A glutamate, set in a loop between an aspartate and a pair of isoleucines, is the most distinctive residue of this site on an Rrf2 family transcriptional regulator from the FCB group. The binder is a nanobody, numbered sequentially along its chain rather than by antibody convention.

The target sequence is: MTKRTLFTREHDYALRIAAYLASFNKDEIISVNELSTKLRISKIFTARIVHKLRIANITGAVQGKYGGVFLKSPAENLSVWDVINAVGTDIKINECLNEHYSCELLFGCKFHHMFHSVEKILIDRLKQEKISNYIFHQIK

The starting nanobody is: EVQLVESGGGVVQPGGSLRLSCVASRISVRDHSMAWYRQTPGNQRDWLATIASDGGTNYADSVKGRFTVSRDNAKNTVYLQMNSLRPEDTALYYCRDRIFLYWGQGTLVTVSS

The two are predicted to dock like this:
């Protein structure tokens, strides 16, 4: 039996990347190769995630052979939700919350309102979590 | 446990040069991205230079052209060559392993007449 998860591997990797970058000074450049090696994420997948984070203005980039990425958003202001949202925005706890969902009872539906409220609570909780609380520390 | 020991600090006149060394134990500097930082009292540590495992180097704008990071894999040592030193380069200098995030204890550089 396969369990379904709300958050994908891409969300998990994006959080690791953001937290790792937050462990360094803002002008300190980290290559995709270094990210891939440290976090045990493939280079191709790492590059894809970093690109999405850059589009969201969470990361910046330096071009060239020895280029890389850095955290553009201050880690103390960057939420777990900001990172999750940057790599995927279609997190819904129930089908009736999808934009294109059709339901005969949607208008005035008490279950629809309840699920919308629960989703807001989830999102608000993730917005409270800051990346600065998850930075990497030296290994004992 | 990983240890990083910086040395080579001292007192030097403005315009002078120093070479700092960072000797690593229980990690190979060949396989790790290594970086240099400096700190003045009451401030956070400022990043200066990185040498990646593939040999790539990057420098902060404040030291670009004056400082050079390098390594000697046989001695398991990373170097920071500092030229054209200025009084504002006076600081405690640290090296750091970027995989396990260990810090050295630091070596003091004083640039004064």
């Amino acid at each position: 039996m396969t369990k379904r998860t709300l958050f994908t591997r891409e969300h998990d990797y994006a959080l690791r990347i953001a937290a790792y970058l937050a462990s360094f000074n803002k002008d300190e450049i980290i290559s995709v190769n270094e990210l891939s090696t440290k976090l045990r994420i493939s280079k191709i997948f790492t590059a894809r995630i970093v690109h999405k984070l850059r589009i969201a203005n969470i990361t910046g980039a330096v071009q060239g052979k020895y280029g890389g990425v850095f955290l553009k958003s201050p880690a103390e202001n960057l939420s777990v939700w900001d990172v999750i949202n940057a790599v995927g925005t279609d997190i819904k706890i129930n089908e009736c919350l999808n934009e294109h969902y059709s339901c005969e009872l949607l208008f005035g539906c008490k279950f629809h309102h309840m699920f919308h409220s629960v989703e807001k609570i989830l999102i608000d909780r993730l917005k409270q979590e800051k990346i600065s609380n998850y930075i990497f520390h030296q290994i004992k | 446990e990983v240890q990083l020991v910086e040395s080579g600090g001292g007192v030097v006149q403005p315009g002078g040069s120093l070479r700092l060394s960072c000797v690593a134990s229980r990690i190979s500097v060949r396989d790790h991205s290594m970086a240099w930082y400096r700190q003045t009292p009451g401030n956070q540590r400022d990043w200066l230079a990185t040498i990646a495992s593939d040999g790539g180097t990057n420098y902060a704008d404040s030291v670009k052209g004056r400082f050079t990071v390098s390594r000697d894999n046989a001695k398991n040592t990373v170097y920071l060559q500092m030229n054209s030193l200025r009084p504002e380069d006076t600081a405690l200098y640290y090296c750091r392993d970027r995989i396990f995030l260990y810090w050295g204890q630091g070596t003091l550089v004083t640039v004064s007449s």

Every structure and every change in binding described here is a prediction, not a measurement.

That glutamate is the target's E28. At the start, the binder's framework residues Y37 and W47 lie against it and R98, in CDR3, forms a salt bridge with it. The rest of CDR3 runs across the target's F24, K38 and C-terminal tail. All replacements are in the binder, and each design is compared with the incumbent, the best so far.

What happens with R30->S, S33->N and F100->Y? The calculation strongly disfavors them and finds no reliable pose. In CDR1, R30 has no steady contact, while S33 hydrogen-bonds to the target's E34. F100 rests on the target's I139. Asparagine changes a hydrogen bond's reach and tyrosine adds a polar tip, but neither can be singled out.

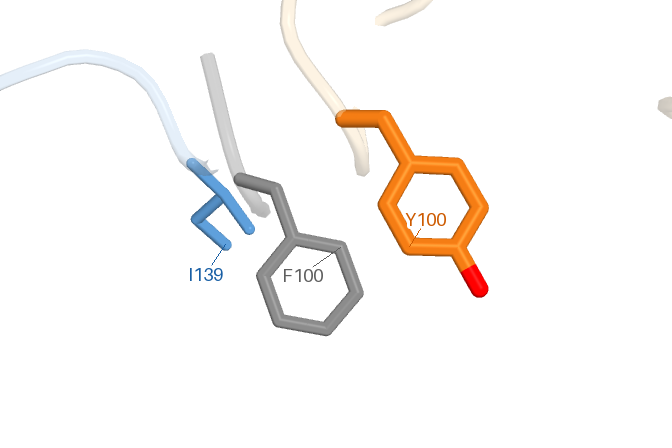
F100->Y beside the target's I139, with the old side chain gray, the new one orange and the target's residues blue. The close-ups each come from a single predicted structure, whose polar contacts are dashed; some don't hold up in repeat predictions, and the text doesn't count them.

How do S33->R, R98->G and Y102->E fare? They are heavily disfavored, with no dependable pose. Glycine removes the arginine that pairs with the target's E28 and E34 and lies on F24, a plausibly costly loss. Glutamate also replaces the ring resting on the target's Q138.

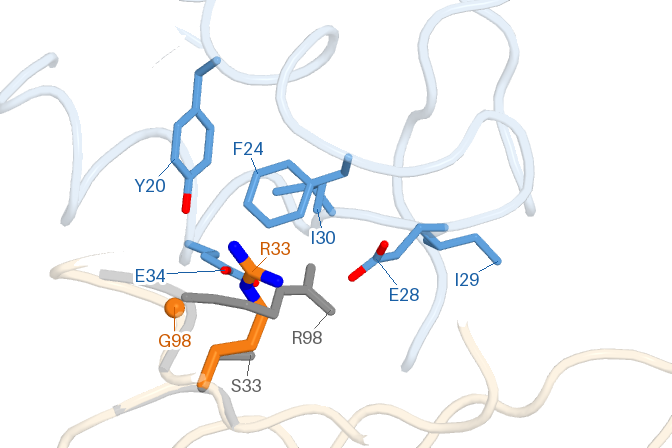
R98->G and S33->R laid onto the earlier pose, near the target's F24, E28 and E34.

What about A35->Y, R98->T and L101->M? The calculation is firmly against this design and cannot place it confidently. Threonine cannot supply R98's charge, tyrosine adds bulk where A35 grazes the target's E28, and methionine alters the side chain lying on its F24, F136 and H137.

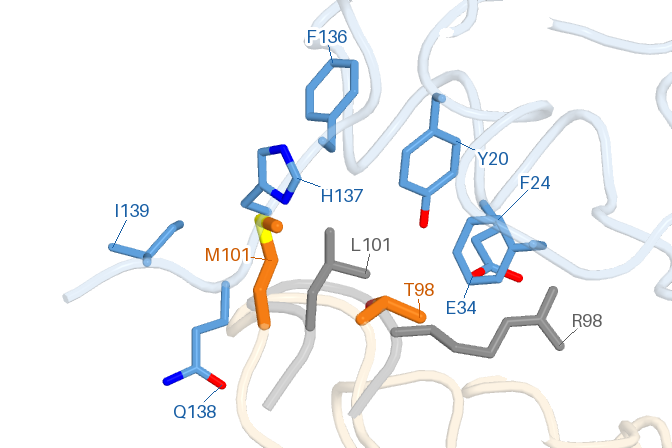
R98->T and L101->M laid onto the earlier pose, near the target's F24, E34 and F136.

Where do N58->R, I99->L and F100->D lead? This design is favored by the calculation and becomes the incumbent. In CDR2, position 58 trades a hydrogen bond to the target's Y66 backbone for packing on I29. L99 keeps isoleucine's hold on the target's K38 and adds T37, while the unchanged L101 gains Y20 and S23. D100 only brushes the tail, losing phenylalanine's contacts with I139. Broader packing may explain the gain, though the three replacements share the credit.

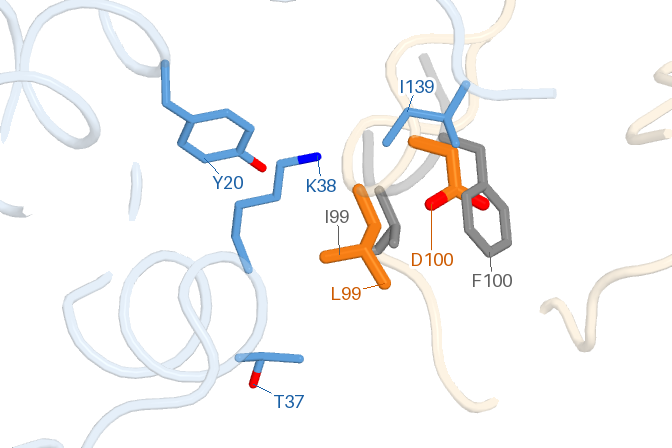
I99->L and F100->D with the target's Y20, T37, K38 and I139.

What comes of A52->F, R58->N and D100->Y? They are sharply disfavored, and the pose is uncertain. Asparagine removes the long side chain lying on the target's I29. A52 has no steady contact and D100 only faint ones, so the old contacts say little about the two added rings.

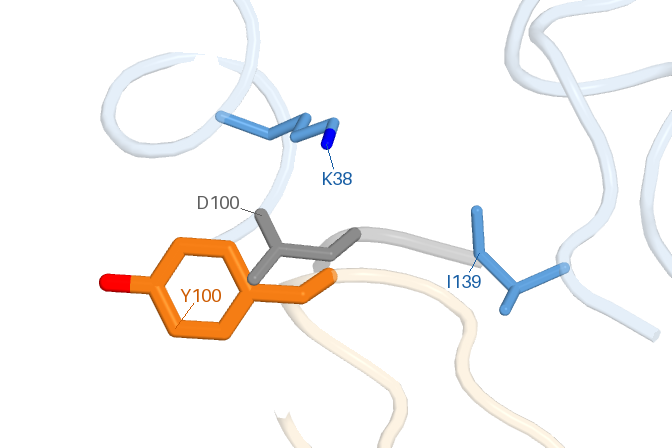
D100->Y near the target's K38 and I139.

Does the interface accept R58->W, L99->E and L101->W? The calculation strongly disfavors them, yielding no trustworthy pose. Tryptophan may be too bulky where L101 fits against the target's Y20, S23, F24 and F136. Glutamate at 99 could in principle pair with the target's K38, but it gives up leucine's nonpolar surface.

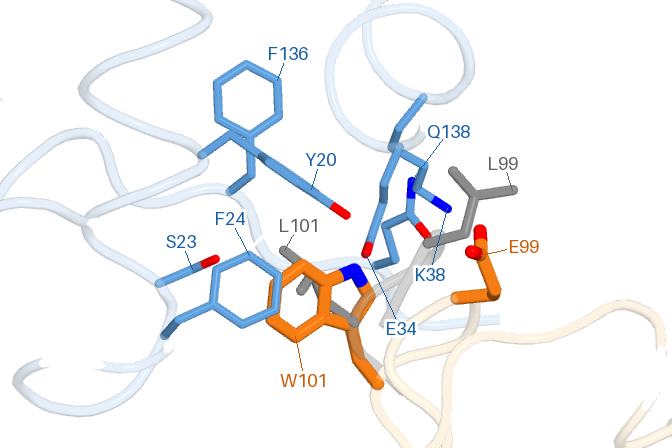
L101->W and L99->E among the target's Y20, F24, K38 and F136.

How does the binder respond to R96->F, D100->T and Y102->F? The design is heavily disfavored and has no settled pose. R96, in CDR3, hydrogen-bonds to the target's S23 backbone, which a phenylalanine side chain cannot do. Position 100 also loses its charge, and the ring on the target's Q138 loses its hydroxyl.

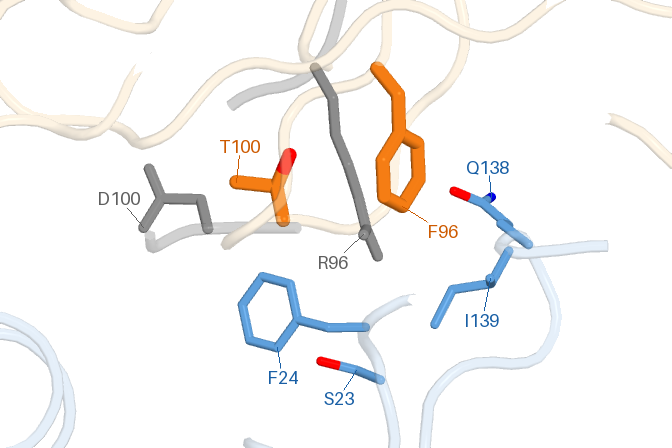
R96->F and D100->T near the target's S23, F24 and I139.

What follows from R58->M, L101->N and Y102->T? They are strongly disfavored, and the binder shifts. M58 still lies on the target's I29, but N101 leaves the aromatic patch for Q138, and T102 makes no steady contact. R96 and R98 lose their hydrogen bonds to the target's S23 and Y20. A polar residue at 101 probably anchors CDR3 poorly, though the lost ring at 102 may contribute.

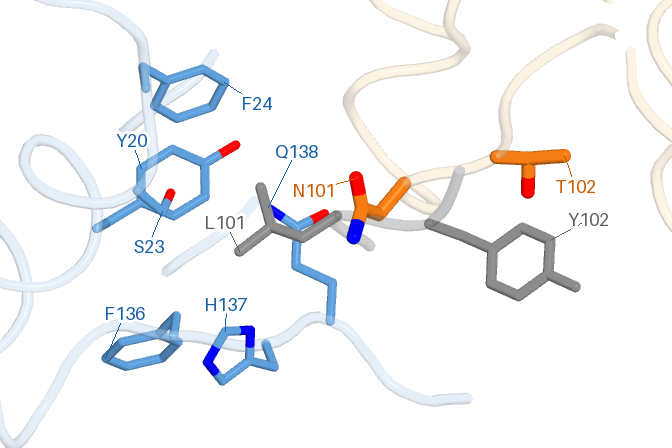
L101->N and Y102->T with the target's Y20, F24, F136 and Q138.

What do S53->P, G55->V and T57->I do in CDR2? The calculation favors them, and they join the incumbent. V55 puts a nonpolar side chain on the target's I29, where glycine made no steady contact. P53 only grazes the target's Y66, and I57 has no steady partner.

Unchanged residues adjust too. The binder's D54 gains hydrogen bonds to the target's S31 and N33, and W47 gains one to N25, while the binder's S33 and R98 lose theirs to E34 and Y20. Proline and valine restrict backbone motion, so they may hold D54 in position.

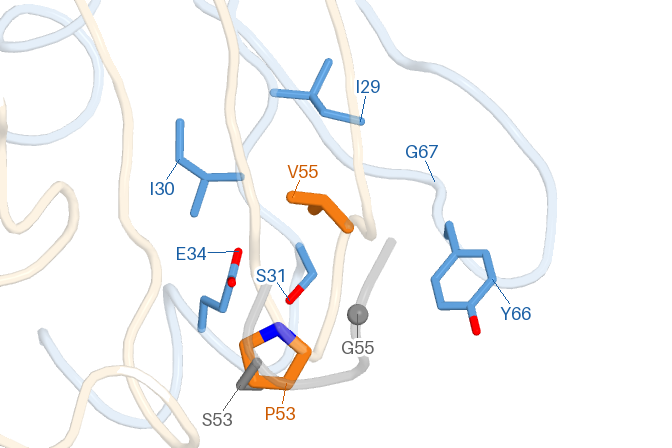
G55->V and S53->P, with the old binder laid onto the new pose, near the target's I29, S31 and Y66.

What is the effect of P53->M, D54->G and R96->L? They are disfavored by a wide margin, with no reliable pose. Glycine relieves D54's closeness to the target's like-charged E34, but removes the side chain that can bond to S31 and N33. Leucine cannot reproduce R96's bond to the target's S23 either.

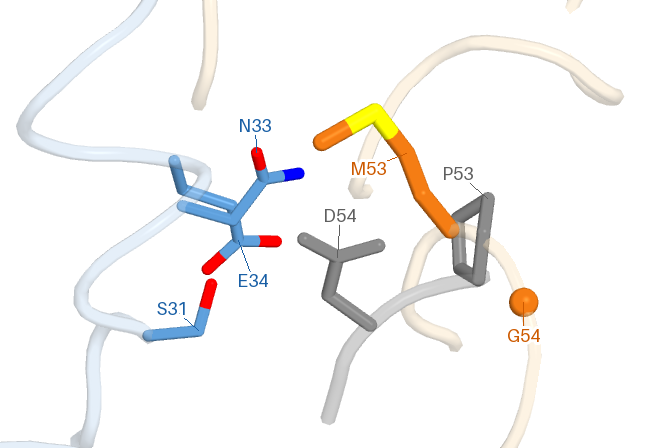
D54->G and P53->M laid onto the earlier pose, near the target's S31, N33 and E34.

How do V55->G, R58->N and D100->Y compare? The calculation strongly disfavors them and leaves the pose unresolved. Both V55 and R58 cover the target's I29, and R58 now also bonds to its Y66 backbone. In this incumbent D100 forms a salt bridge with the target's K38, which tyrosine cannot make. Losses at both ends of the site may add up.

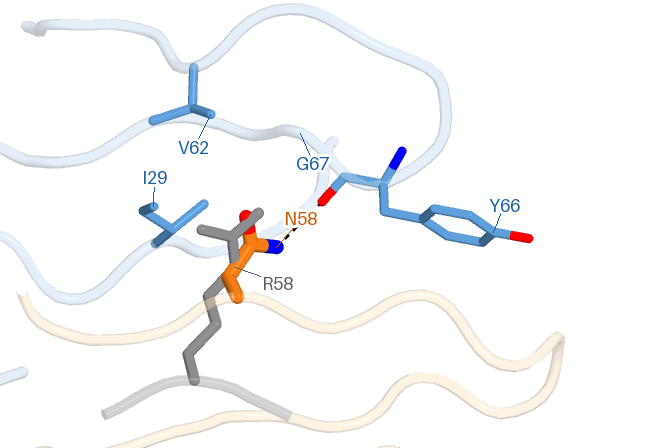
R58->N near the target's I29, V62, Y66 and G67.

And S33->N, R96->V and L101->M? These are heavily disfavored, with no convincing placement. The binder's S33 now hardly reaches the target's E34, so the other two seem likelier causes. Valine drops the bond to the target's S23, and flexible methionine may fit less well where L101 spans Y20, F24, F136 and their neighbors.

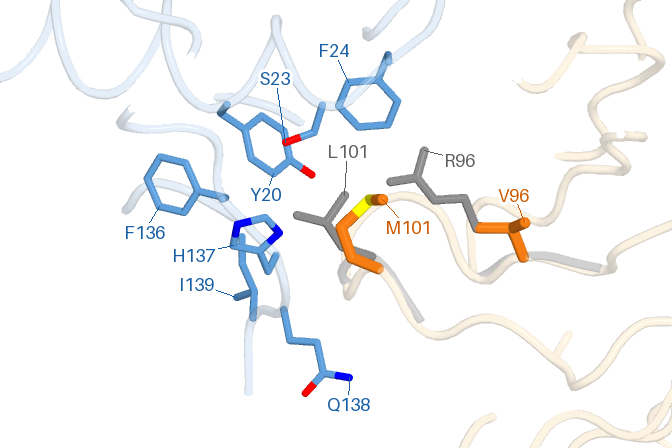
L101->M and R96->V laid onto the earlier pose, near the target's S23, F24 and F136.

What if the replacements are D54->R, G56->L and L101->R? The calculation comes down hard against them, finding no dependable pose. Arginine at 54 might suit the target's E34, but it displaces the aspartate bonded to S31 and N33. Arginine at 101 brings charge into a largely aromatic patch, and leucine may crowd the turn beside the target's Y66.

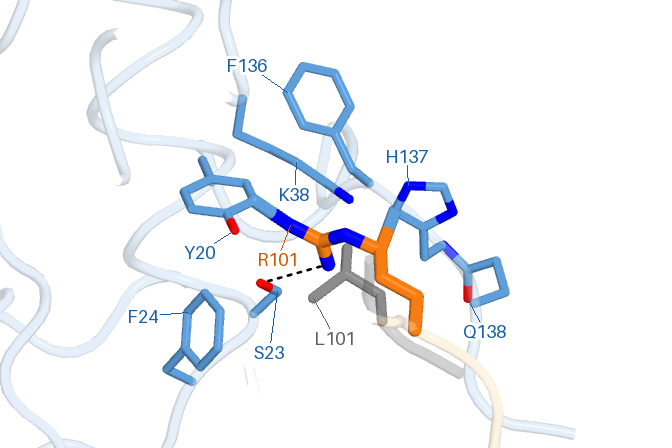
L101->R among the target's Y20, F24, K38 and F136.

Where do R58->Q, R96->E and L99->M leave the binder? It is strongly disfavored and cannot be placed with confidence. Removing two arginines and adding an acid may repel the target's acidic loop. Methionine also replaces a leucine that now nestles among the target's F24, I30, E34 and K38.

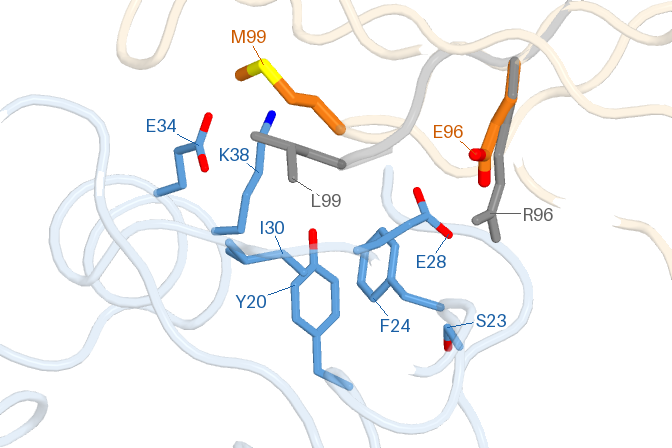
L99->M and R96->E laid onto the earlier pose, near the target's S23, F24, I30 and K38.

What results from G56->F, R58->D and D100->Q? The design is sharply disfavored, and its pose is unclear. Aspartate is short and charged, probably a poor cover for the target's I29, and neutral glutamine cannot form a salt bridge with K38. Phenylalanine adds bulk where G56 skims the target's Y66.

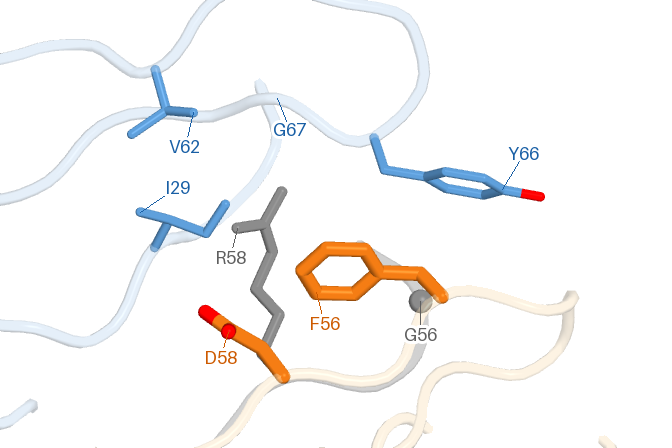
R58->D and G56->F laid onto the earlier pose, near the target's I29 and Y66.

How are V55->G, L99->F and D100->F received? The calculation strongly disfavors them. G55 loses the target's I29, and D54's bonds to S31 and N33 disappear. F99 sits on the target's T37 and K38 instead of F24 and I30, perhaps too large for leucine's place, while F100 keeps neither the salt bridge nor the backbone bond to I139. The binder's S33 and R98 regain bonds to the target's E34, evidently without making up the difference.

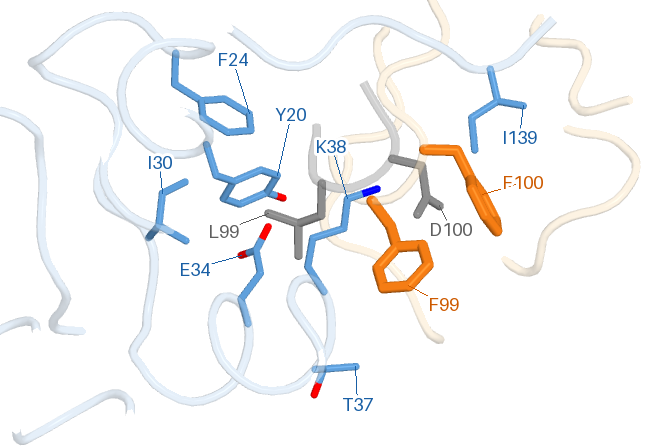
L99->F and D100->F with the target's F24, I30, K38 and I139.

What happens with S28->L, V55->G and D100->Y? They are heavily disfavored by the calculation. The binder's position 28 makes no steady contact either way. Y100 keeps the backbone bond to the target's I139 but loses the charge pairing with K38. With glycine at 55, D54's two hydrogen bonds vanish again, suggesting that valine supports its neighbor as well as covering the target's I29.

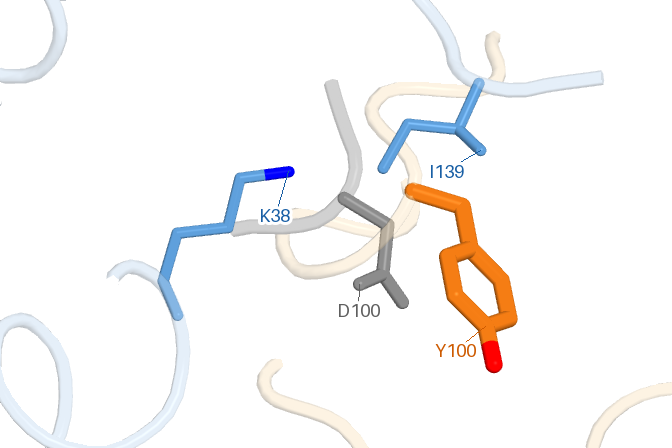
D100->Y beside the target's K38 and I139.

The best design overall carries S53->P, G55->V, T57->I, N58->R, I99->L and F100->D. The calculation favors it greatly over the start, and its predicted interface is confident.

Its sequence is: EVQLVESGGGVVQPGGSLRLSCVASRISVRDHSMAWYRQTPGNQRDWLATIAPDVGIRYADSVKGRFTVSRDNAKNTVYLQMNSLRPEDTALYYCRDRLDLYWGQGTLVTVSS

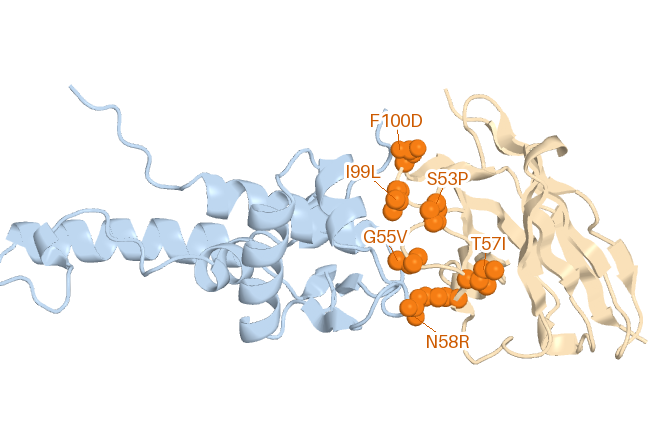
The whole final complex, with the target pale blue, the binder pale orange and the side chains that differ from the start as orange spheres.

Since replacements always come in threes, the preference at any one position is an inference. In CDR3, the predictions favor arginine at 98 for the target's E28, arginine at 96 for its S23 backbone, and leucines at 99 and 101 for the nonpolar surface around Y20, F24, I30 and F136. They favor an acid at 100 facing the target's K38 and a tyrosine at 102 on Q138. In CDR2, they favor valine at 55 and arginine at 58 over the target's I29, with aspartate at 54 bonding to S31 and N33. The framework's Y37, R45 and W47, never varied, meet the target's loop from N25 to E28.

The predictions disfavor designs that remove those arginines, put polar or bulky residues in place of the leucines, enlarge G56, or give up V55 together with the charge at 100.